# Side-chain recognition between a minibinder and a C_GCAxxG_C_C family protein

A phenylalanine projects from a helix near the N terminus of the target, a C_GCAxxG_C_C family protein, offering an aromatic ring on a surface that mixes polar and nonpolar groups.

Target sequence: MNKVESAVFSFNNGFNCCQSVLLAYCQEFSLDSQVASRLSTGFGGGMGRMAGVCGAVTGAFMVLGLKYGNMRAEDNEPKQKTRELVRKFAEKFKARNDSIACKDILGYDISTPQGLKTAREEALFSKLCPKFVQDAAEILEEMLRD

Starting minibinder, 93 residues: GKKKISDDDKGYDLKELKKAISHLIIFLLANGLGDEAQAIEKKYGKTNKVKAIKDLVKLMVKNKVDEKKVENVVKYLRKNFSDKAVKIVEDTL

Co-folded model of the target and the binder:
């Protein structure tokens, strides 16, 4: 069983993109799945439906933090490494999808009533968001190998 | 610390059972049964994974989780898990 299929499984069960990516890694990092789900709720729709950074991307940033982030405020090396990995993740995601922004990768600004209506009418969340979740998990699996 | 593993878990791939438990918990969370599922995991998830799976499936049946959703999760498990592990789920339904 791989993390990519697990993330898509969560998305197909009604979790948002951020929840889906984060939930795939909960067991590995001993993170309670209810806590993870609650923590990541607000990152859907590009953070509160503001059509900002894609939830699959912010979910991946959280996973990178779980593995590499500092536990103490004075630990600068983990802070620096995590920032570098976040930037690297973003570049790899852009290489696949041209942007990390929800409005760019969906093609509509879902923060507006018109953009949201069109995205729903065209079923863009079900057509496109599984790919973004899959891409994020694939990039994470590549990066977490080291 | 020394962990006690139940005889019920003998003959199974325990890593596989752990992953199956994780997916059943996610499914139950999506269906409003997260607290109950987590209690089962805390009680049995380390020591009797077979019983944890059985109790998670019984929770679905007791709470009448939509049959189409249950069918879909079983189909997913058949695709991704061994027949032996899936049999625990199917025999409990």

Nothing here is measured: all structures and effects on binding come from a predictive model. Each trial makes one substitution in the binder and compares the result with the reference, the best design up to that point.

## Trial 1: Leu29 to Val

Changing Leu29 to Val, in the binder's helix 1, lowers computed binding. Neither this variant nor the starting design can be placed reliably on the target, so contacts cannot explain the result. Valine is shorter than leucine and less suited to a helix, and either property may matter.

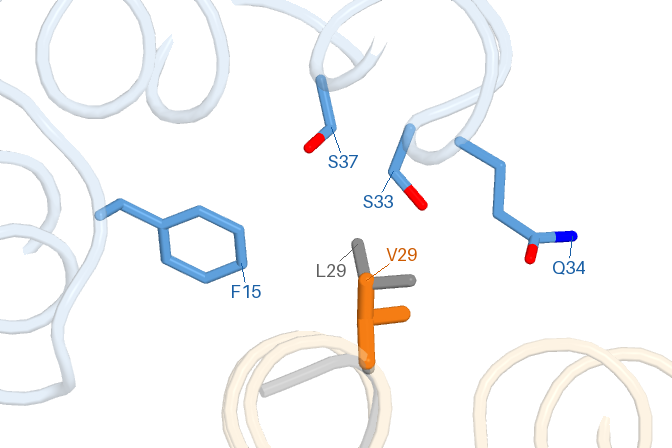
Leu29 to Val, with the old side chain in gray, the new one in orange, and target Phe15, Ser33, Gln34 and Ser37 in blue. The close-ups each come from a single predicted structure, whose polar contacts are dashed; the text counts only contacts that most of the models share.

## Trial 2: Gln38 to Asp

In helix 2, Gln38 to Asp leaves computed binding about the same. The side chain becomes shorter and negatively charged, but the binder's position remains uncertain, so little can be learned about its surroundings. The starting design is still the reference.

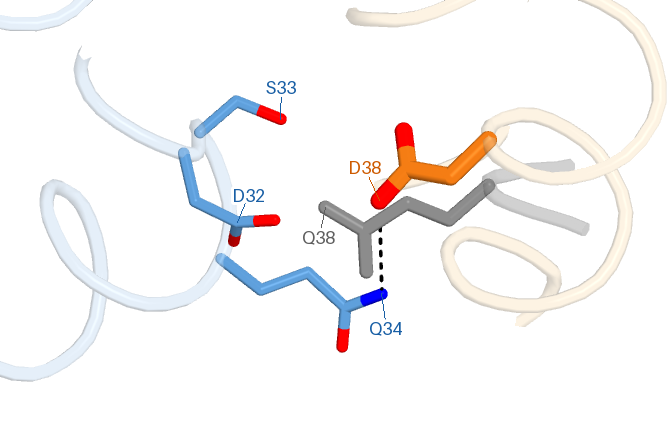
Gln38 to Asp, shown with target Asp32, Ser33 and Gln34.

## Trial 3: Phe81 to Trp

Phe81 to Trp, which enlarges an aromatic ring in a binder loop, is predicted to destabilize the complex. Again there is no dependable arrangement of the two proteins from which to read a cause. Phenylalanine stays.

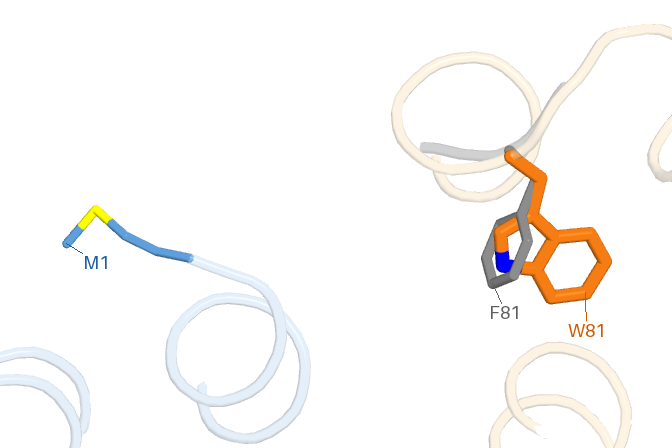
Phe81 to Trp beside target Met1.

## Trial 4: Tyr76 to Phe

With Tyr76 to Phe, in helix 4, computed binding goes up sharply. The binder now takes a well-defined position, with Phe76 lying against target Glu5 and Phe9. The substitution removes only a hydroxyl group. Burying a hydroxyl without a hydrogen-bond partner is costly, which may be why the plain ring suits this surface better. This variant becomes the reference.

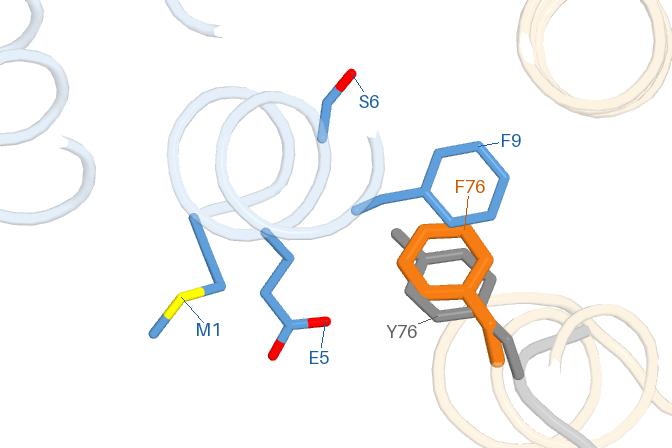
Tyr76 to Phe among target Met1, Glu5, Ser6 and Phe9.

## Trial 5: Gln38 to Leu

Gln38 to Leu is predicted to destabilize the complex severely. In the reference, the glutamine forms hydrogen bonds with target Asp32, Ser33 and Gln34 and rests against Gln34. Leucine is similar in size, but its side chain cannot form such bonds, and the binder's placement becomes uncertain. This patch appears to need a polar partner, and Gln38 is retained.

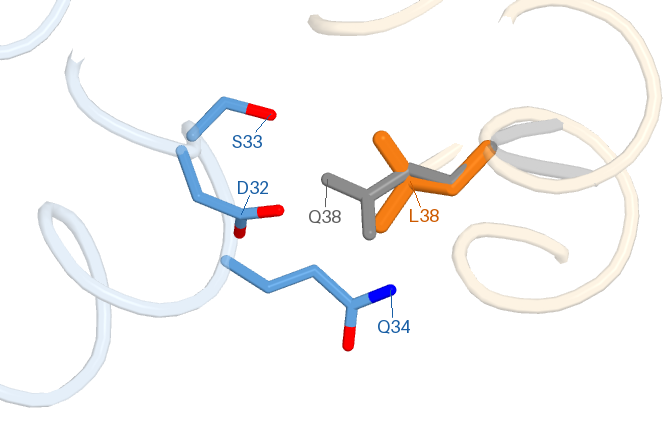
Gln38 to Leu, with the variant superimposed on the earlier design's pose near target Asp32, Ser33 and Gln34.

## Trial 6: Gly34 to Asn

On changing Gly34 to Asn in helix 2, computed binding goes down. The binder's glycine only grazes target Gln34, and the asparagine variant has no reliable placement. There may be too little room for a side chain, or the backbone may need a conformation that glycine adopts more easily. The reference is unchanged.

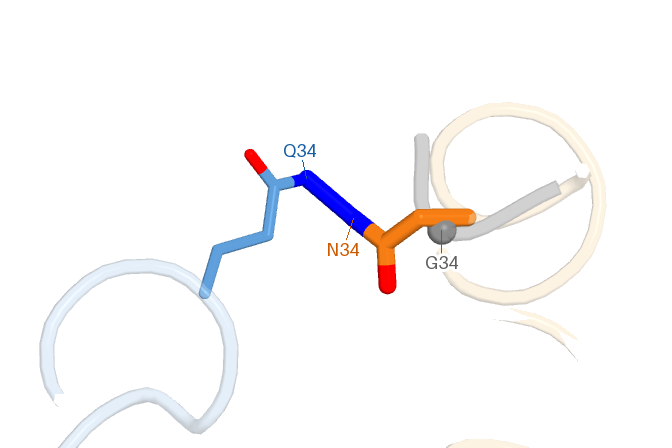
Binder Gly34 to Asn, shown with target Gln34.

## Trial 7: Lys79 to Met

The substitution Lys79 to Met, in helix 4, reduces computed binding. Lysine forms a salt bridge with target Glu5, whereas methionine finds no lasting contact, and the neighboring binder residue Asn80 loses its hydrogen bond to Glu5 as well. Since methionine preserves much of lysine's length, the missing positive charge is the likely cause. Lys79 is kept.

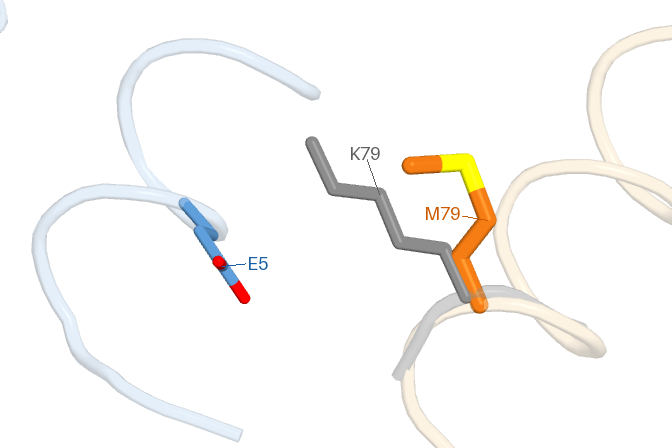
Lys79 to Met opposite target Glu5.

## Trial 8: Phe27 to Leu

Phe27 to Leu, in helix 1, is predicted to destabilize the complex. The ring makes only glancing contact with target Phe9 and Asn13, yet without it the binder has no clear position. So light a contact hardly explains the loss, and the ring may instead help to support the binder's own fold. The reference keeps Phe27.

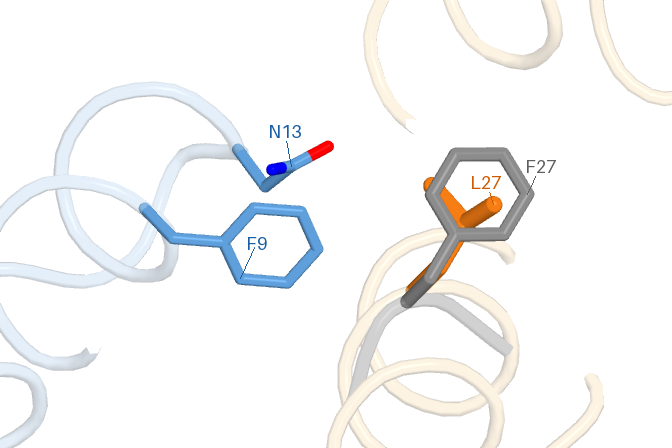
Phe27 to Leu near target Phe9 and Asn13.

## Trial 9: Ala30 to Gly

Trimming Ala30 to Gly in helix 1 leaves computed binding essentially level. Alanine's methyl group sits against target Asn13 and Phe15, which glycine merely brushes.

Other contacts along the helix shift. Binder Ser22 gains contact with target Gln27, binder Phe27 meets target Phe9, and binder Ile26 trades target Phe9 for Leu23. Hydrogen bonds from the binder's Lys18 backbone to target Gln27 and from binder His23 to target Ser6 disappear. Gains and losses may roughly cancel, and alanine stays.

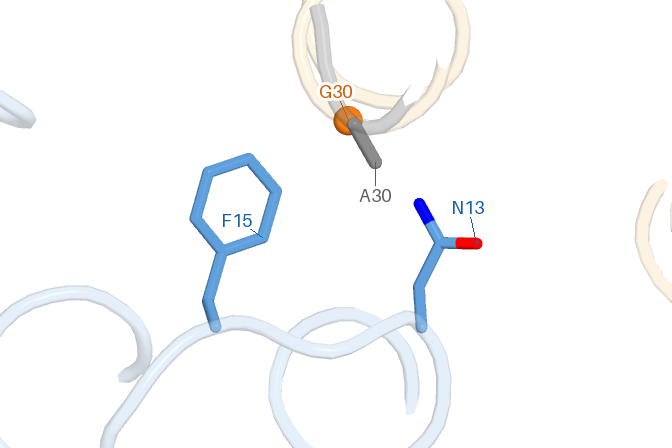
Ala30 to Gly alongside target Asn13 and Phe15.

## Trial 10: Lys19 to Asp

Reversing a charge in helix 1, Lys19 to Asp is predicted to stabilize the complex. Lysine has only marginal contact with target Gln27, while aspartate forms a hydrogen bond with it and lies against target Met1. The backbone of binder Lys18 gives up its own bond to Gln27. A short hydrogen-bond acceptor seems to fit here better than a long cation, and Asp19 joins Phe76 in the reference.

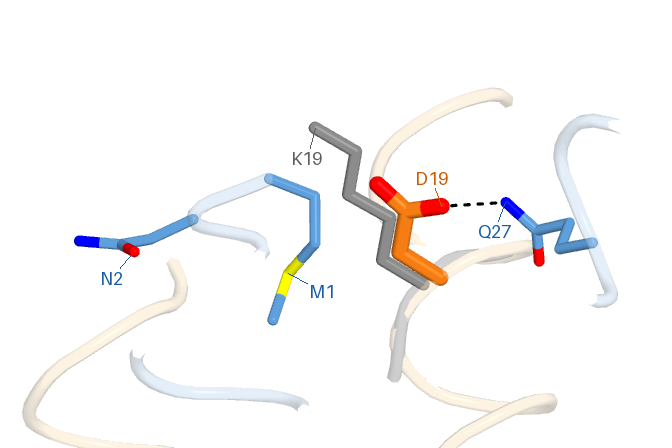
Lys19 to Asp with target Met1, Asn2 and Gln27.

## Trial 11: Ile26 to Val

Shortening Ile26 to Val in helix 1 brings computed binding down. Both side chains touch target Phe9 and Phe15, so no lost partner accounts for the difference. Valine has one carbon fewer and probably fills the space beside these rings less completely. Isoleucine is retained.

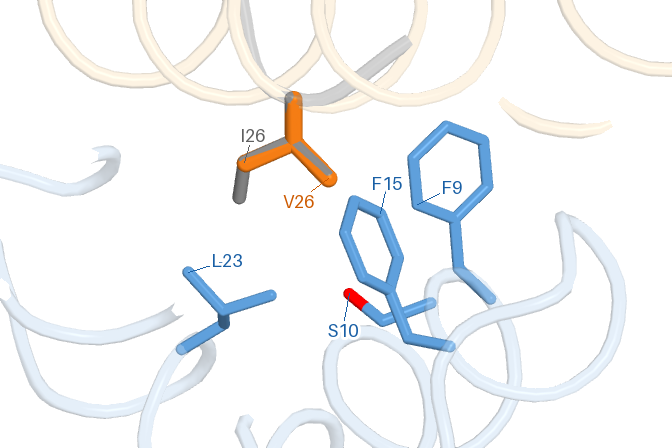
Ile26 to Val amid target Phe9, Ser10, Phe15 and Leu23.

## Trial 12: Leu29 to Trp

With Leu29 to Trp, computed binding falls steeply. Tryptophan meets target Phe15 and Gln34, as leucine does, but nearby contacts suffer. Binder Ala30 parts from Phe15, and hydrogen bonds are lost from binder Asp35 to target Gln34 and from binder Gln38 to target Asp32. A new contact between binder Asn80 and target Glu5 does not compensate. The bulky indole probably wedges this part of the interface open, and leucine stays.

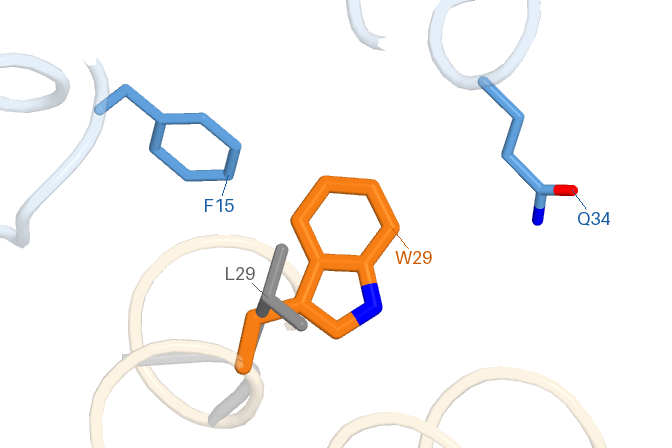
Leu29 to Trp near target Phe15 and Gln34, with the old binder superimposed on the new pose.

## Trial 13: Ser22 to His

Ser22 to His, in helix 1, raises computed binding. Serine scarcely reaches target Gln27, whereas histidine lies against it and forms a hydrogen bond to the backbone of target Leu23. The imidazole ring seems to span a gap that serine cannot, supplying both contact surface and a polar group. His22 is carried forward in the new reference.

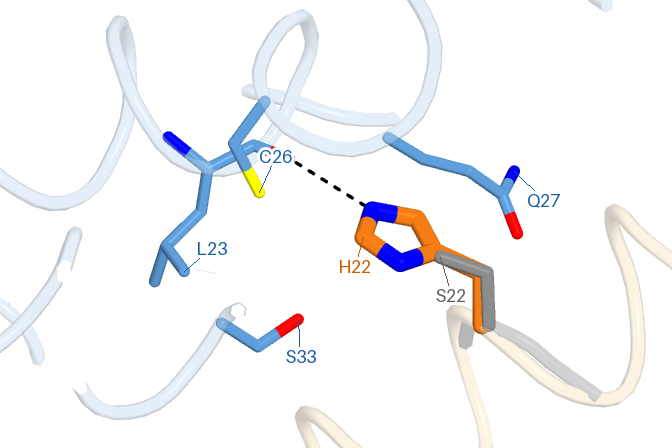
Ser22 to His with target Leu23, Cys26, Gln27 and Ser33.

## Trial 14: Ala30 to Gln

Ala30 to Gln is predicted to destabilize the complex greatly. Glutamine keeps alanine's contacts with target Asn13 and Phe15 and even adds a hydrogen bond to the Asn13 backbone. However, binder His23 loses contact with target Met1, and binder Ile26 exchanges target Phe9 for Leu23. Because Ile26 makes the same exchange in the tolerated glycine variant, that shift alone is an unlikely cause. More plausibly, glutamine crowds a close approach to the target. Ala30 remains.

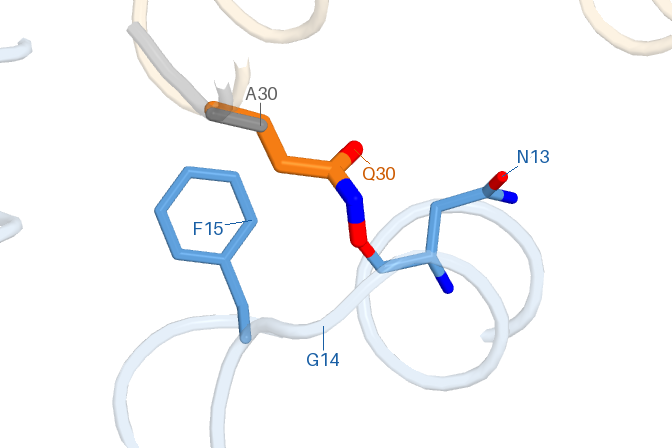
Ala30 to Gln beside target Asn13, Gly14 and Phe15.

## Trial 15: Leu29 to Thr

For Leu29 to Thr, computed binding goes down. Threonine still touches target Phe15 but no longer reaches target Gln34. Binder Ala30 loses Phe15, and hydrogen bonds vanish between the binder's Gly34 backbone and target Gln34, and between binder Gln38 and target Asp32. With valine, threonine and tryptophan all disfavored, this position appears to call for leucine's particular size and shape, which the reference keeps.

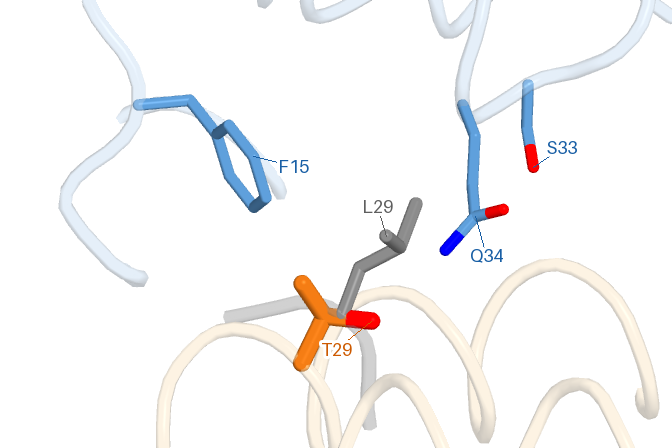
Leu29 to Thr with target Phe15, Ser33 and Gln34.

## Trial 16: Phe76 to Arg

Changing Phe76 to Arg causes a large drop in computed binding. The phenyl ring contacts target Met1, Glu5 and Phe9, of which arginine keeps only Phe9. Binder Lys79 also loses its packing and salt bridge with Glu5, although binder Asp19 gains a hydrogen bond to the Met1 backbone. Despite the nearby glutamate, the site seems to prefer a nonpolar ring, as the comparison with tyrosine also suggests. Phe76 stays.

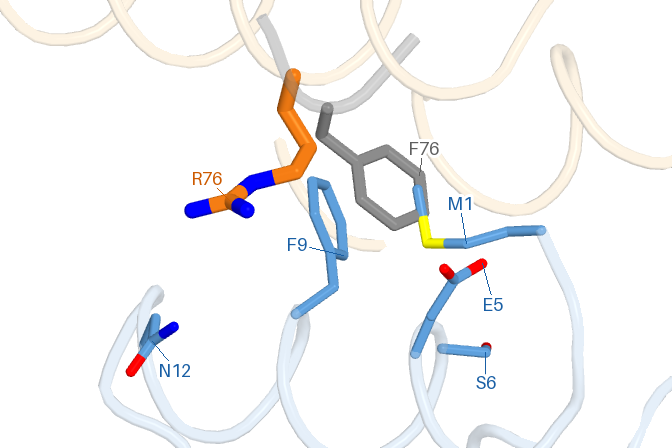
Phe76 to Arg among target Met1, Glu5, Ser6, Phe9 and Asn12.

## Trial 17: His22 to Val

His22 to Val is predicted to destabilize the complex. Valine maintains contact with target Gln27, but its side chain cannot bond to the backbone of target Leu23. Serine also lacks that bond, suggesting that histidine's advantage lies in combining reach with polarity. The reference keeps His22.

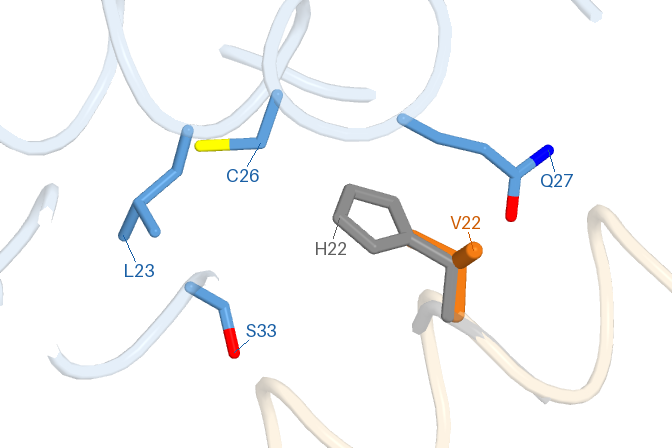
His22 to Val near target Leu23, Cys26, Gln27 and Ser33.

## Trial 18: Asp8 to Glu

Lengthening Asp8 to Glu in a binder loop has no appreciable effect on computed binding. Neither residue makes persistent contact with the target, and the charge is conserved, which probably explains the indifference. The substitution is not carried forward.

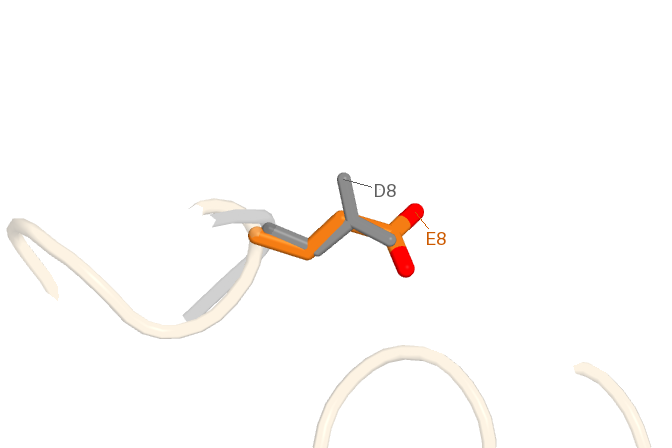
Asp8 to Glu, with no target residue close enough to be drawn.

## Trial 19: Phe81 to Trp

Made in the current reference, Phe81 to Trp lowers computed binding, as it does in the starting design. This time the interface is defined, and either ring rests on target Met1. The contacts do not explain the difference, though the larger indole may fit the loop less comfortably. Phenylalanine is retained.

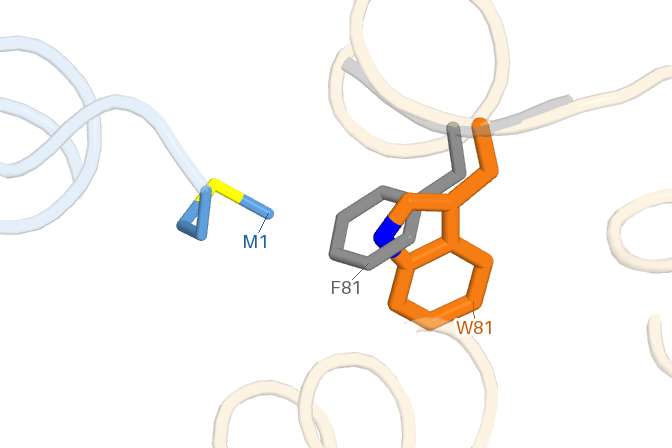
Phe81 to Trp, shown with target Met1.

## The design with Lys19 to Asp, Ser22 to His and Tyr76 to Phe

The best design overall is the reference established in trial 13. Its computed binding is far above that of the starting design, and its interface is predicted with confidence.

Final sequence: GKKKISDDDKGYDLKELKDAIHHLIIFLLANGLGDEAQAIEKKYGKTNKVKAIKDLVKLMVKNKVDEKKVENVVKFLRKNFSDKAVKIVEDTL

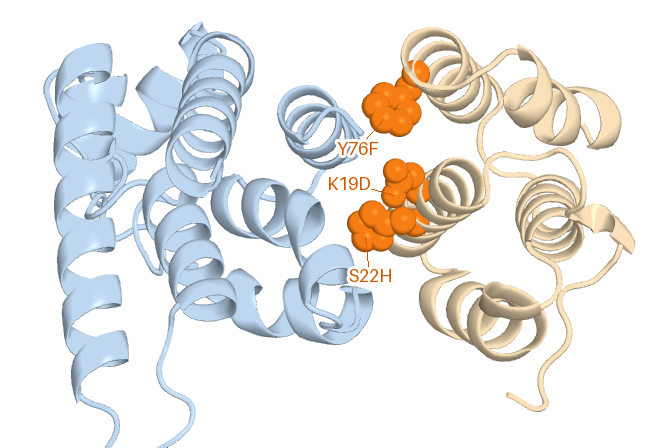
The whole final complex, with the target in pale blue, the binder in pale orange and the side chains that differ from the start as orange spheres.

## What the predictions favor against this target

The predictions favor closely fitted nonpolar side chains over target Met1, Phe9 and Phe15. On the binder, this means phenylalanine at 76, the source of the largest predicted gain, together with isoleucine at 26, leucine at 29 and a small residue at 30. Phenylalanine is also preferred at 27 and 81. Binder His23 and Val73 help to cover target Phe9, although no trial varies them.

Around this core, the favored side chains are polar. Binder Lys79 pairs with target Glu5, binder Gln38 bonds to target Asp32 and Gln34, and binder His22 reaches the backbone of target Leu23. Aspartate is preferred to lysine at 19, although in the final model it only rests on target Met1, without the hydrogen bond to Gln27.

The changes to avoid, by these predictions, are tyrosine or arginine at 76, added bulk at 29, 30, 34 or 81, smaller side chains at 26, 27 or 29, and nonpolar replacements at 22, 38 or 79.